Reading a designed interface on a DNA methyltransferase domain, one replacement at a time

The target was a methylated-DNA-[protein]-cysteine S-methyltransferase DNA-binding domain-containing protein from Nocardioides. Proteins of this family are best known for repairing alkylated DNA by moving the alkyl group onto one of their own cysteines. The binder was a minibinder of 74 residues.

Target sequence: MPTDTVPNLARQAEQILVAIARESVDPITYGELAERLTPEGQRAVPARQIGKVIVEMRDRRGTWSWTPFLTAWVVNADTGEPGEGYFVNGVGDAAAVRAKTHERLVGGIYEA

Starting binder sequence: HTPMLEVISEFERRWRRGRTPAEGLAALAEIKAEYPLSRRTRLRLIQFKDAIEVGYSPEAIDEMIEGALREAAA

In silico complex, binder last:
């Protein structure tokens, strides 16, 4: 079954990232997200497609109006910071975004 | 409750007075005090507050407002 459409991957990534954000302020890398989006025994999701997934989430095509904050959890392994697409739309301190969003999720303000 | 479109439009108007974190936060507090807000509208305002507090640029806040207006008008 094809799992390579950007909107479908963005919905899956959203669920993965909200679960991570509930448990931790620590980010994951693009590669780690690609692994989690790849079903066992299937071909890896290409790195360029992960960038498109992040853009789709940033543009508020997700389940919640706060979904764009989840893009702060996906970082380049080299820098530990989100990619250039994150900075264009949500120029806040990524660590501060993660801390605030985690707090809101734990406190039940941001519903999942 | 006041419709979300009307509330967000009023926030945009007040935000444009200076486009600074202090003015944005003051506008949100004023609107919360002045308008009967649904839960969905209160959540949207919390999202603006959080974005301002974590350091979103004035341009990013502008984009958030524009997106919220588009969503509320649909």
């Amino acid at each position: 079954m094809p799992t390579d459409t950007v909107p479908n991957l963005a919905r899956q990534a959203e669920q993965i990232l909200v679960a991570i954000a509930r448990e931790s302020v620590d980010p994951i890398t693009y590669g780690e997200l690609a692994e989690r989006l790849t079903p066992e025994g299937q071909r890896a999701v290409p790195a360029r497609q992960i960038g498109k997934v992040i853009v789709e989430m940033r543009d508020r095509r997700g389940t919640w109006s706060w979904t764009p904050f989840l893009t702060a959890w996906v970082v380049n392994a080299d820098t530990g910071e989100p990619g250039e697409g994150y900075f264009v739309n949500g120029v806040g301190d990524a660590a501060a975004v993660r801390a605030k969003t985690h707090e809101r999720l734990v406190g039940g303000i941001y519903e999942a | 409750h006041t419709p979300m479109l009307e509330v967000i439009s009023e926030f945009e108007r007040r935000w444009r007075r200076g486009r600074t974190p202090a003015e944005g936060l003051a506008a949100l507090a004023e609107i919360k005090a002045e308008y009967p807000l649904s839960r969905r509208t209160r959540l949207r305002l919390i999202q603006f507050k959080d974005a301002i507090e974590v350091g979103y640029s004035p341009e990013a806040i502008d984009e958030m407002i524009e997106g919220a207006l588009r969503e509320a008008a649909a």

The site on the target combined greasy and charged surface. F69, A96 and V97 offered nonpolar contact, with W66 and I109 on nearby loops. K100 and R104 brought positive charge, and E111 brought negative charge. The binder met this surface mainly with its helix 3, helped by the loop after it and the start of helix 4.

Everything here was computed: the complexes were modelled, and a prediction model's judgement of the interface, not a laboratory assay, decided what counted as beneficial, neutral or deleterious. Each round began from the parent sequence, meaning the best design so far.

1. The first round made R39Q + K49M, both on the binder's helix 3. In the parent sequence, R39 formed a salt bridge with the target's E111, while K49 sat near the target's R104, like charge facing like. The pair was predicted to be neutral, and the parent sequence stayed. Q39 only grazed A112, M49 only grazed R104, and the binder's D50 lost its contact with F69. Perhaps losing one attraction and one repulsion roughly cancelled out.

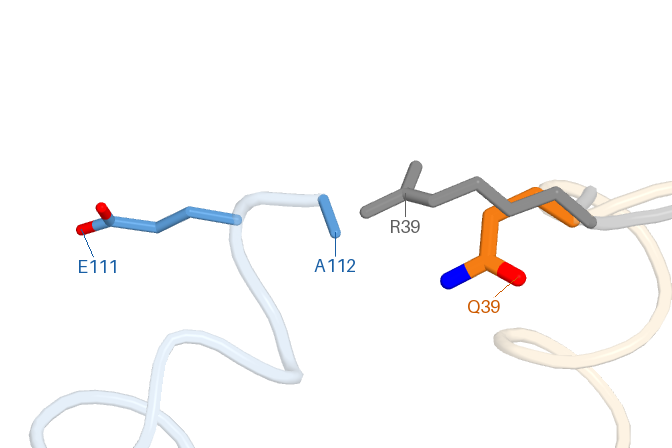
Close-up of R39Q, with the old side chain in gray, the new one in orange and the target's E111 and A112 in blue. These views use one predicted model apiece and draw its polar contacts as dashes; the text follows the consensus of the predictions, so the two can differ.

2. Next came R39Y + D50N + E71D. R39 still paired with E111. D50, also on helix 3, held a salt bridge with R104, a hydrogen bond to Y110 and contacts with F69 and K100. E71, on helix 4, had no lasting contact. This set was predicted to be strongly deleterious and was dropped. The model could not place the variant reliably, so no new contacts can be read. Asparagine is close to aspartate in size but has no charge to offer R104, a likely part of the problem, though three replacements moved together.

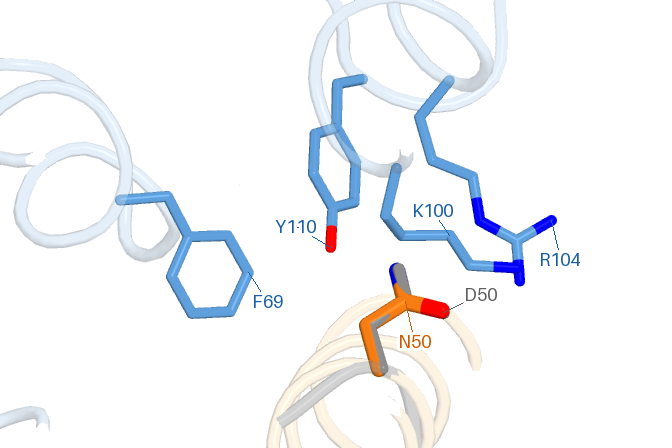
Close-up of D50N, the variant laid onto the earlier design's pose, with the target's F69, K100, R104 and Y110.

3. This round combined D50G + A51G + A60L. D50 had the contacts just described, its helix 3 neighbor A51 touched F69, and A60 on helix 4 rested against the target's N89. A large loss followed: the trio was predicted to be strongly deleterious, and the parent sequence was kept. Again the pose was too uncertain to interpret. Glycine has no side chain with which to replace the acid at 50, but the round cannot separate that from the other two changes.

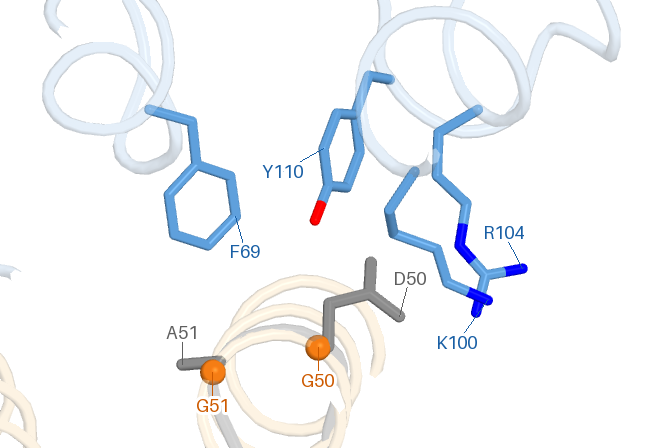
Close-up of D50G and A51G, the variant laid onto the earlier design's pose, with the target's F69, K100, R104 and Y110.

4. Y56Q was tested alone. Y56 lies in the loop after helix 3, where its ring covered the target's F69 and G92. The replacement was predicted to be deleterious, so tyrosine remained. Q56 had no dependable placement. Glutamine is polar and lacks an aromatic ring, which probably makes it a poorer partner for F69.

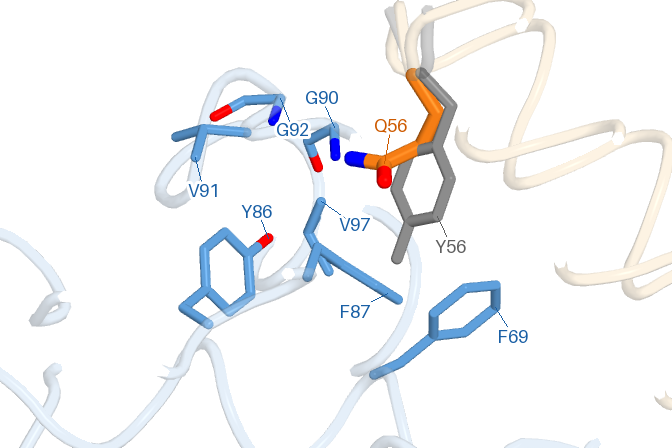
Close-up of Y56Q, with the target's F69, G92 and neighboring residues.

5. R39A + D50I returned to two charged positions on helix 3: R39, bridged to E111, and D50, bridged to R104 and bonded to Y110. Together they were predicted to be deleterious, and neither was carried forward. The new side chains could not be located with confidence. Both replacements are uncharged, so neither could rebuild a salt bridge; which one cost more is unknown.

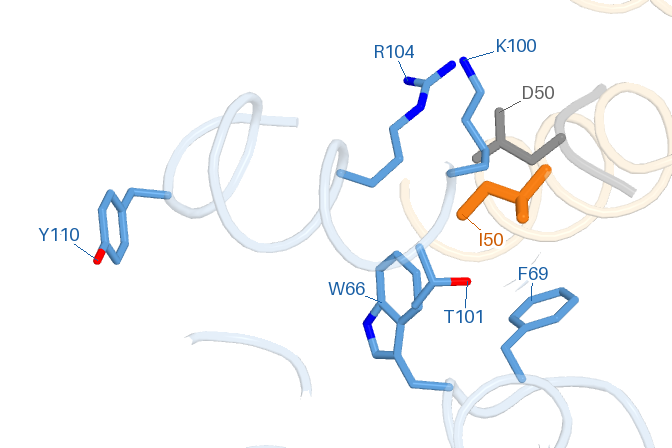
Close-up of D50I, with the target's F69, K100, R104, Y110 and nearby residues.

6. R39Y + Y56Q joined two replacements seen before in other company. R39 reached E111, and Y56 lay on F69 and G92. The outcome was predicted to be deleterious, leaving the parent sequence unchanged, and the pose was once more unclear. Losing the ring at 56 is a reasonable suspect, since Y56Q had also fared badly alone. What R39Y added cannot be told.

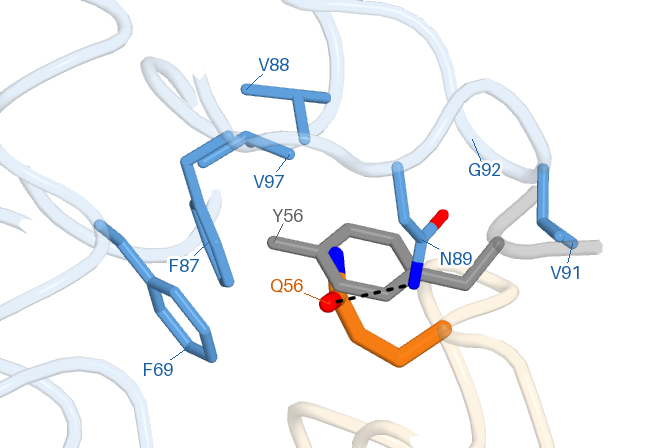
Close-up of Y56Q, with the target's F69, V91, G92 and neighboring residues.

7. A68G was a single replacement on helix 4, at a position with no lasting target contact. It was predicted to be beneficial, and G68 entered the parent sequence. The only new contact was a faint one with the target's W64. That hardly explains the gain, and glycine usually makes a helix less stable, so the reason stays open.

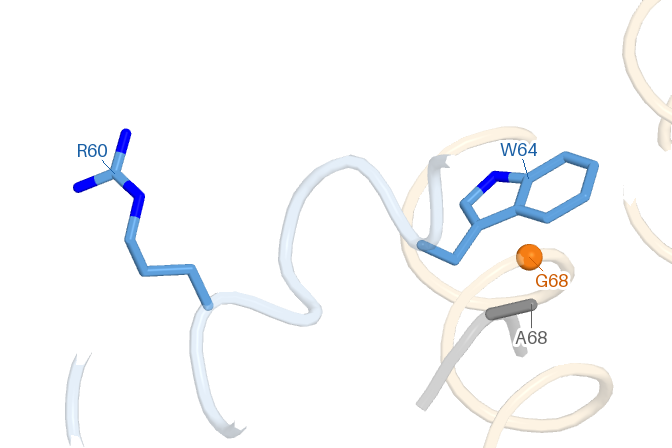
Close-up of A68G, with the target's R60 and W64.

8. E53Q, also alone, changed a helix 3 residue whose acid formed a salt bridge with the target's K100. It was predicted to be strongly deleterious, and E53 stayed. Q53 could not be placed reliably. Glutamine is nearly the same size but uncharged, so the lost attraction to K100 is the likeliest cause.

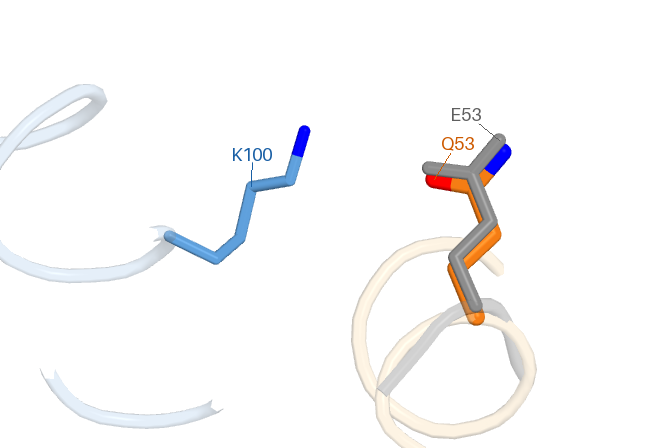
Close-up of E53Q, with the target's K100.

9. M4R + Y56F + G68A spread across the binder. M4, on helix 1, touched nothing on the target; Y56 now covered F69 and V91; G68 just brushed W64. The set was predicted to be deleterious and was rejected. Yet F56 kept both of its contacts, R4 and A68 made none, and Q47 even gained a hydrogen bond to the backbone of S65. The contacts therefore don't account for the loss, and no single replacement can be blamed.

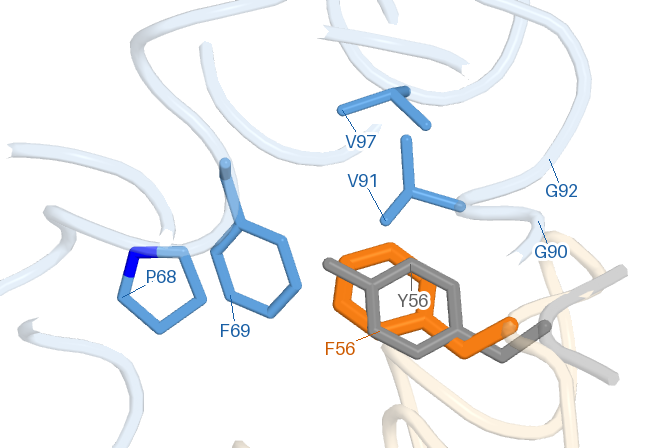
Close-up of Y56F, with the target's F69, V91 and neighboring residues.

10. D50H + G68A came next. D50 was touching K100, bridging to R104 and bonding to Y110, while G68 had only its faint contact with W64. The prediction was strongly deleterious, and the parent sequence held. No trustworthy pose emerged. Histidine cannot supply the negative charge that suits K100 and R104, which probably mattered, although the pairing leaves some doubt.

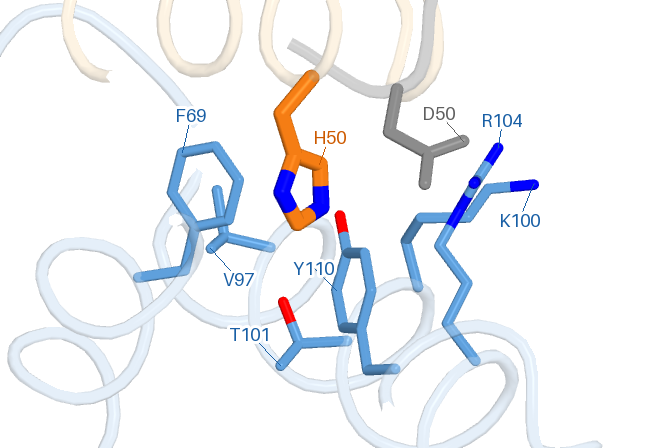
Close-up of D50H, with the target's K100, R104, Y110 and nearby residues.

11. I8L + V54F paired a helix 1 position away from the target with V54 on helix 3, which lay against A96, V97 and K100. The pair was predicted to be beneficial, and both replacements joined the parent sequence. The pose shifted. F54 covered F69, V97 and K100, the backbone of S57 bonded to that of N89, and D50 lost its contact with K100. A larger, aromatic side chain facing F69 is a plausible source of the gain, though I8L was never separated from it.

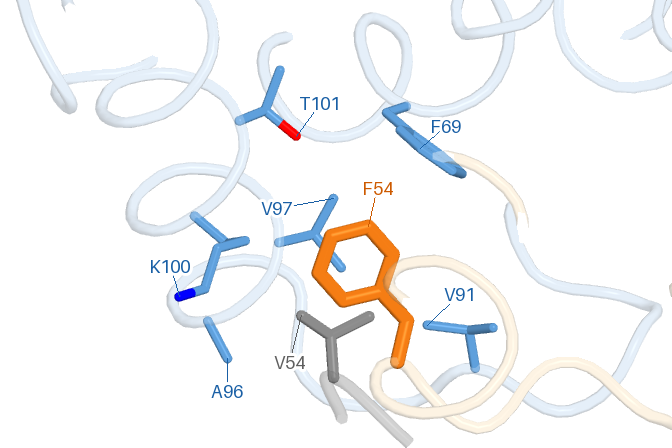
Close-up of V54F, with the target's F69, A96, V97, K100 and nearby residues.

12. A60S + G68A altered helix 4. A60 rested on N89, and G68 now touched nothing. The result was predicted to be neutral, so neither was adopted. S60 met N89 only lightly, A68 stayed free, and R39 lost its bridge to E111 while K49 moved out of R104's reach. Small side chains had replaced small ones, which may be why little changed.

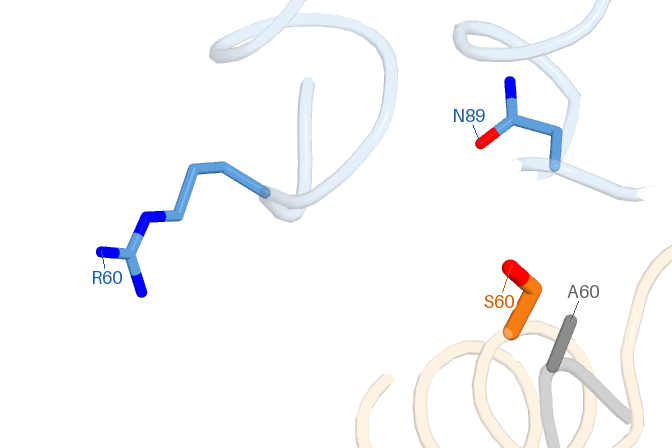
Close-up of A60S, with the target's R60 and N89.

13. L37V + F54V touched a loop residue without target contacts and the phenylalanine that lay on F69, V97 and K100. This was predicted to be deleterious, and F54 was retained. The pose shifted again: V54 went back to A96, V97 and K100 and regained a backbone bond with D93, and E53 bridged to K100, but S57 lost its bond with N89. Losing the aromatic contact with F69 fits the result, with L37V as a possible contributor.

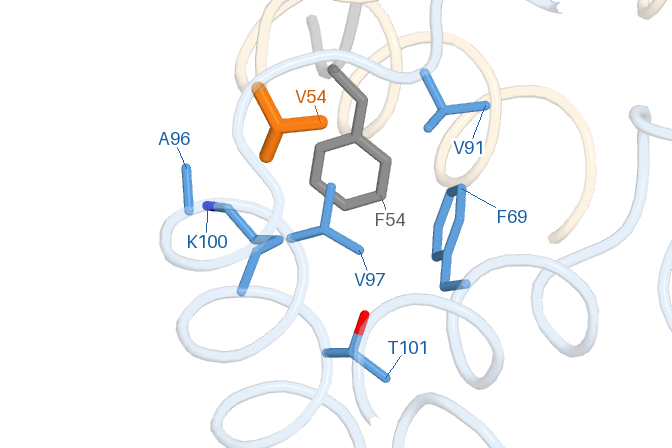
Close-up of F54V, with the target's F69, A96, V97, K100 and nearby residues.

14. L43F + Q47Y put two aromatic residues on helix 3. L43 had touched I109, and Q47 had lain on W66 and Y110. The pair was predicted to be beneficial, and both were carried forward. F43 reached I109 and A112; Y47 covered S65, W66 and F69 and bonded to the backbone of S65. R39's bridge to E111 and S57's bond to N89 were lost. More aromatic surface against a greasy patch probably helped, but the two shares cannot be divided.

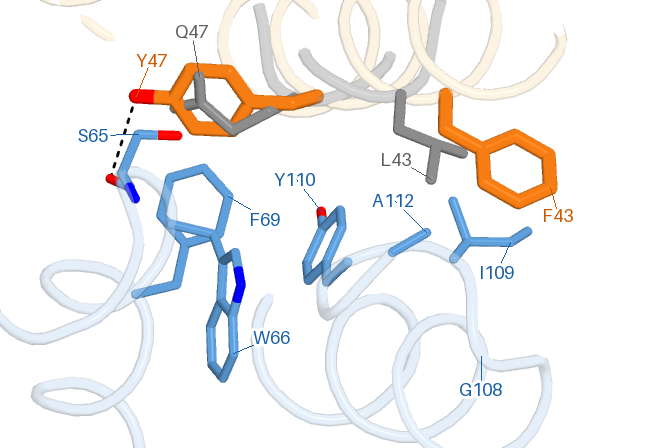
Close-up of Q47Y and L43F, with the target's S65, W66, F69, I109 and nearby residues.

15. A22R + R44Y + G68A changed helices 2, 3 and 4, at three positions with no lasting target contact. Together they were predicted to be beneficial, and all three were kept, returning position 68 to alanine. Y44 grazed S65, while R22 and A68 touched nothing. Elsewhere, F43 settled on S65 and W66, and R39 regained its bridge to E111. The direct contacts of the new residues explain little of this.

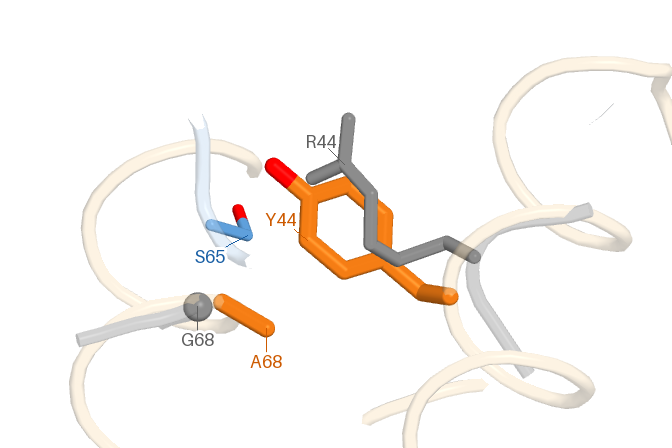
Close-up of R44Y and G68A, with the target's S65.

16. F43N + A60S + E63S began from F43 lying on S65, W66, I109 and Y110, A60 resting on N89, and E63 free of the target. The trio was predicted to be deleterious, and none was adopted. N43 kept only I109, S60 met N89 weakly, and E71 lost a salt bridge with R61. Asparagine is smaller and more polar than phenylalanine, a likely handicap on this nonpolar patch, though the other two replacements may have contributed.

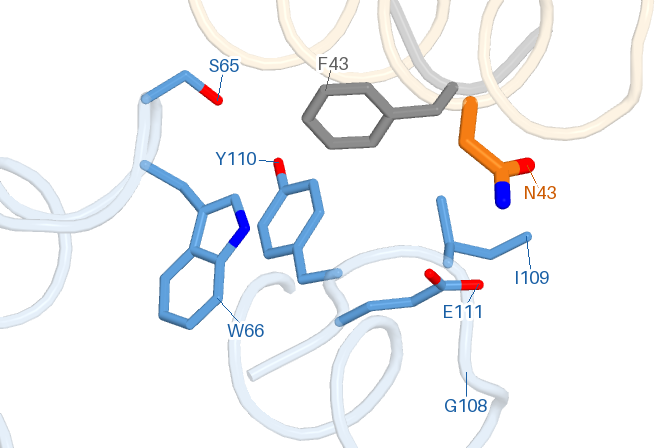
Close-up of F43N, with the target's S65, W66, I109, Y110 and nearby residues.

The best design was therefore the parent sequence produced by round 15. It differed from the start by I8L, A22R, L43F, R44Y, Q47Y and V54F, and its predicted interface was much better than the original.

Final binder sequence: HTPMLEVLSEFERRWRRGRTPREGLAALAEIKAEYPLSRRTRFYLIYFKDAIEFGYSPEAIDEMIEGALREAAA

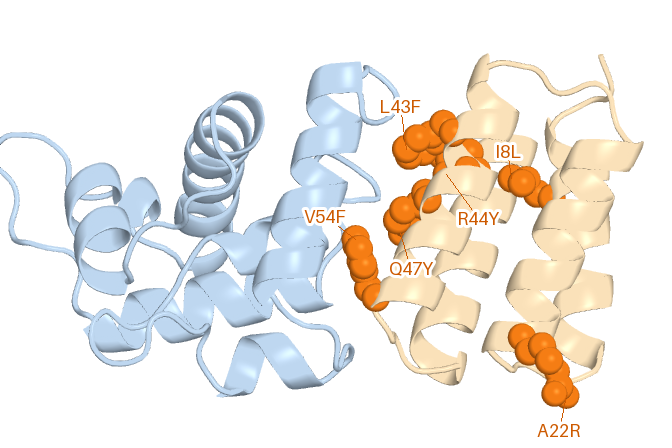
The whole final complex, with the target in pale blue, the binder in pale orange and the side chains that differ from the start as orange spheres.

What, then, does this target want from a binder? The predictions favor a helix that presents aromatic side chains at 43, 47 and 54 to the nonpolar surface around W66, F69, V97 and I109. Position 54 has the fuller support, since phenylalanine arrived in a gain and its removal came with a loss. At 56, tyrosine is the safest choice: glutamine failed even alone, and phenylalanine appeared only in a losing set.

Near K100 and R104, the predictions favor acids. Every set that replaced D50, whether with asparagine, glycine, isoleucine or histidine, lost ground, though never in isolation. E53Q failed alone, although E53's bridge to K100 is absent from the final model. R39 suits E111 but looks less critical, because one set without it was neutral. At 60, a small residue seems adequate: serine appeared in a neutral set, while leucine appeared only in a badly losing one. Position 68 gave no steady rule.

The things to avoid, then, are uncharged or basic replacements at 50, loss of the acid at 53, and small or polar side chains where the aromatic residues now sit.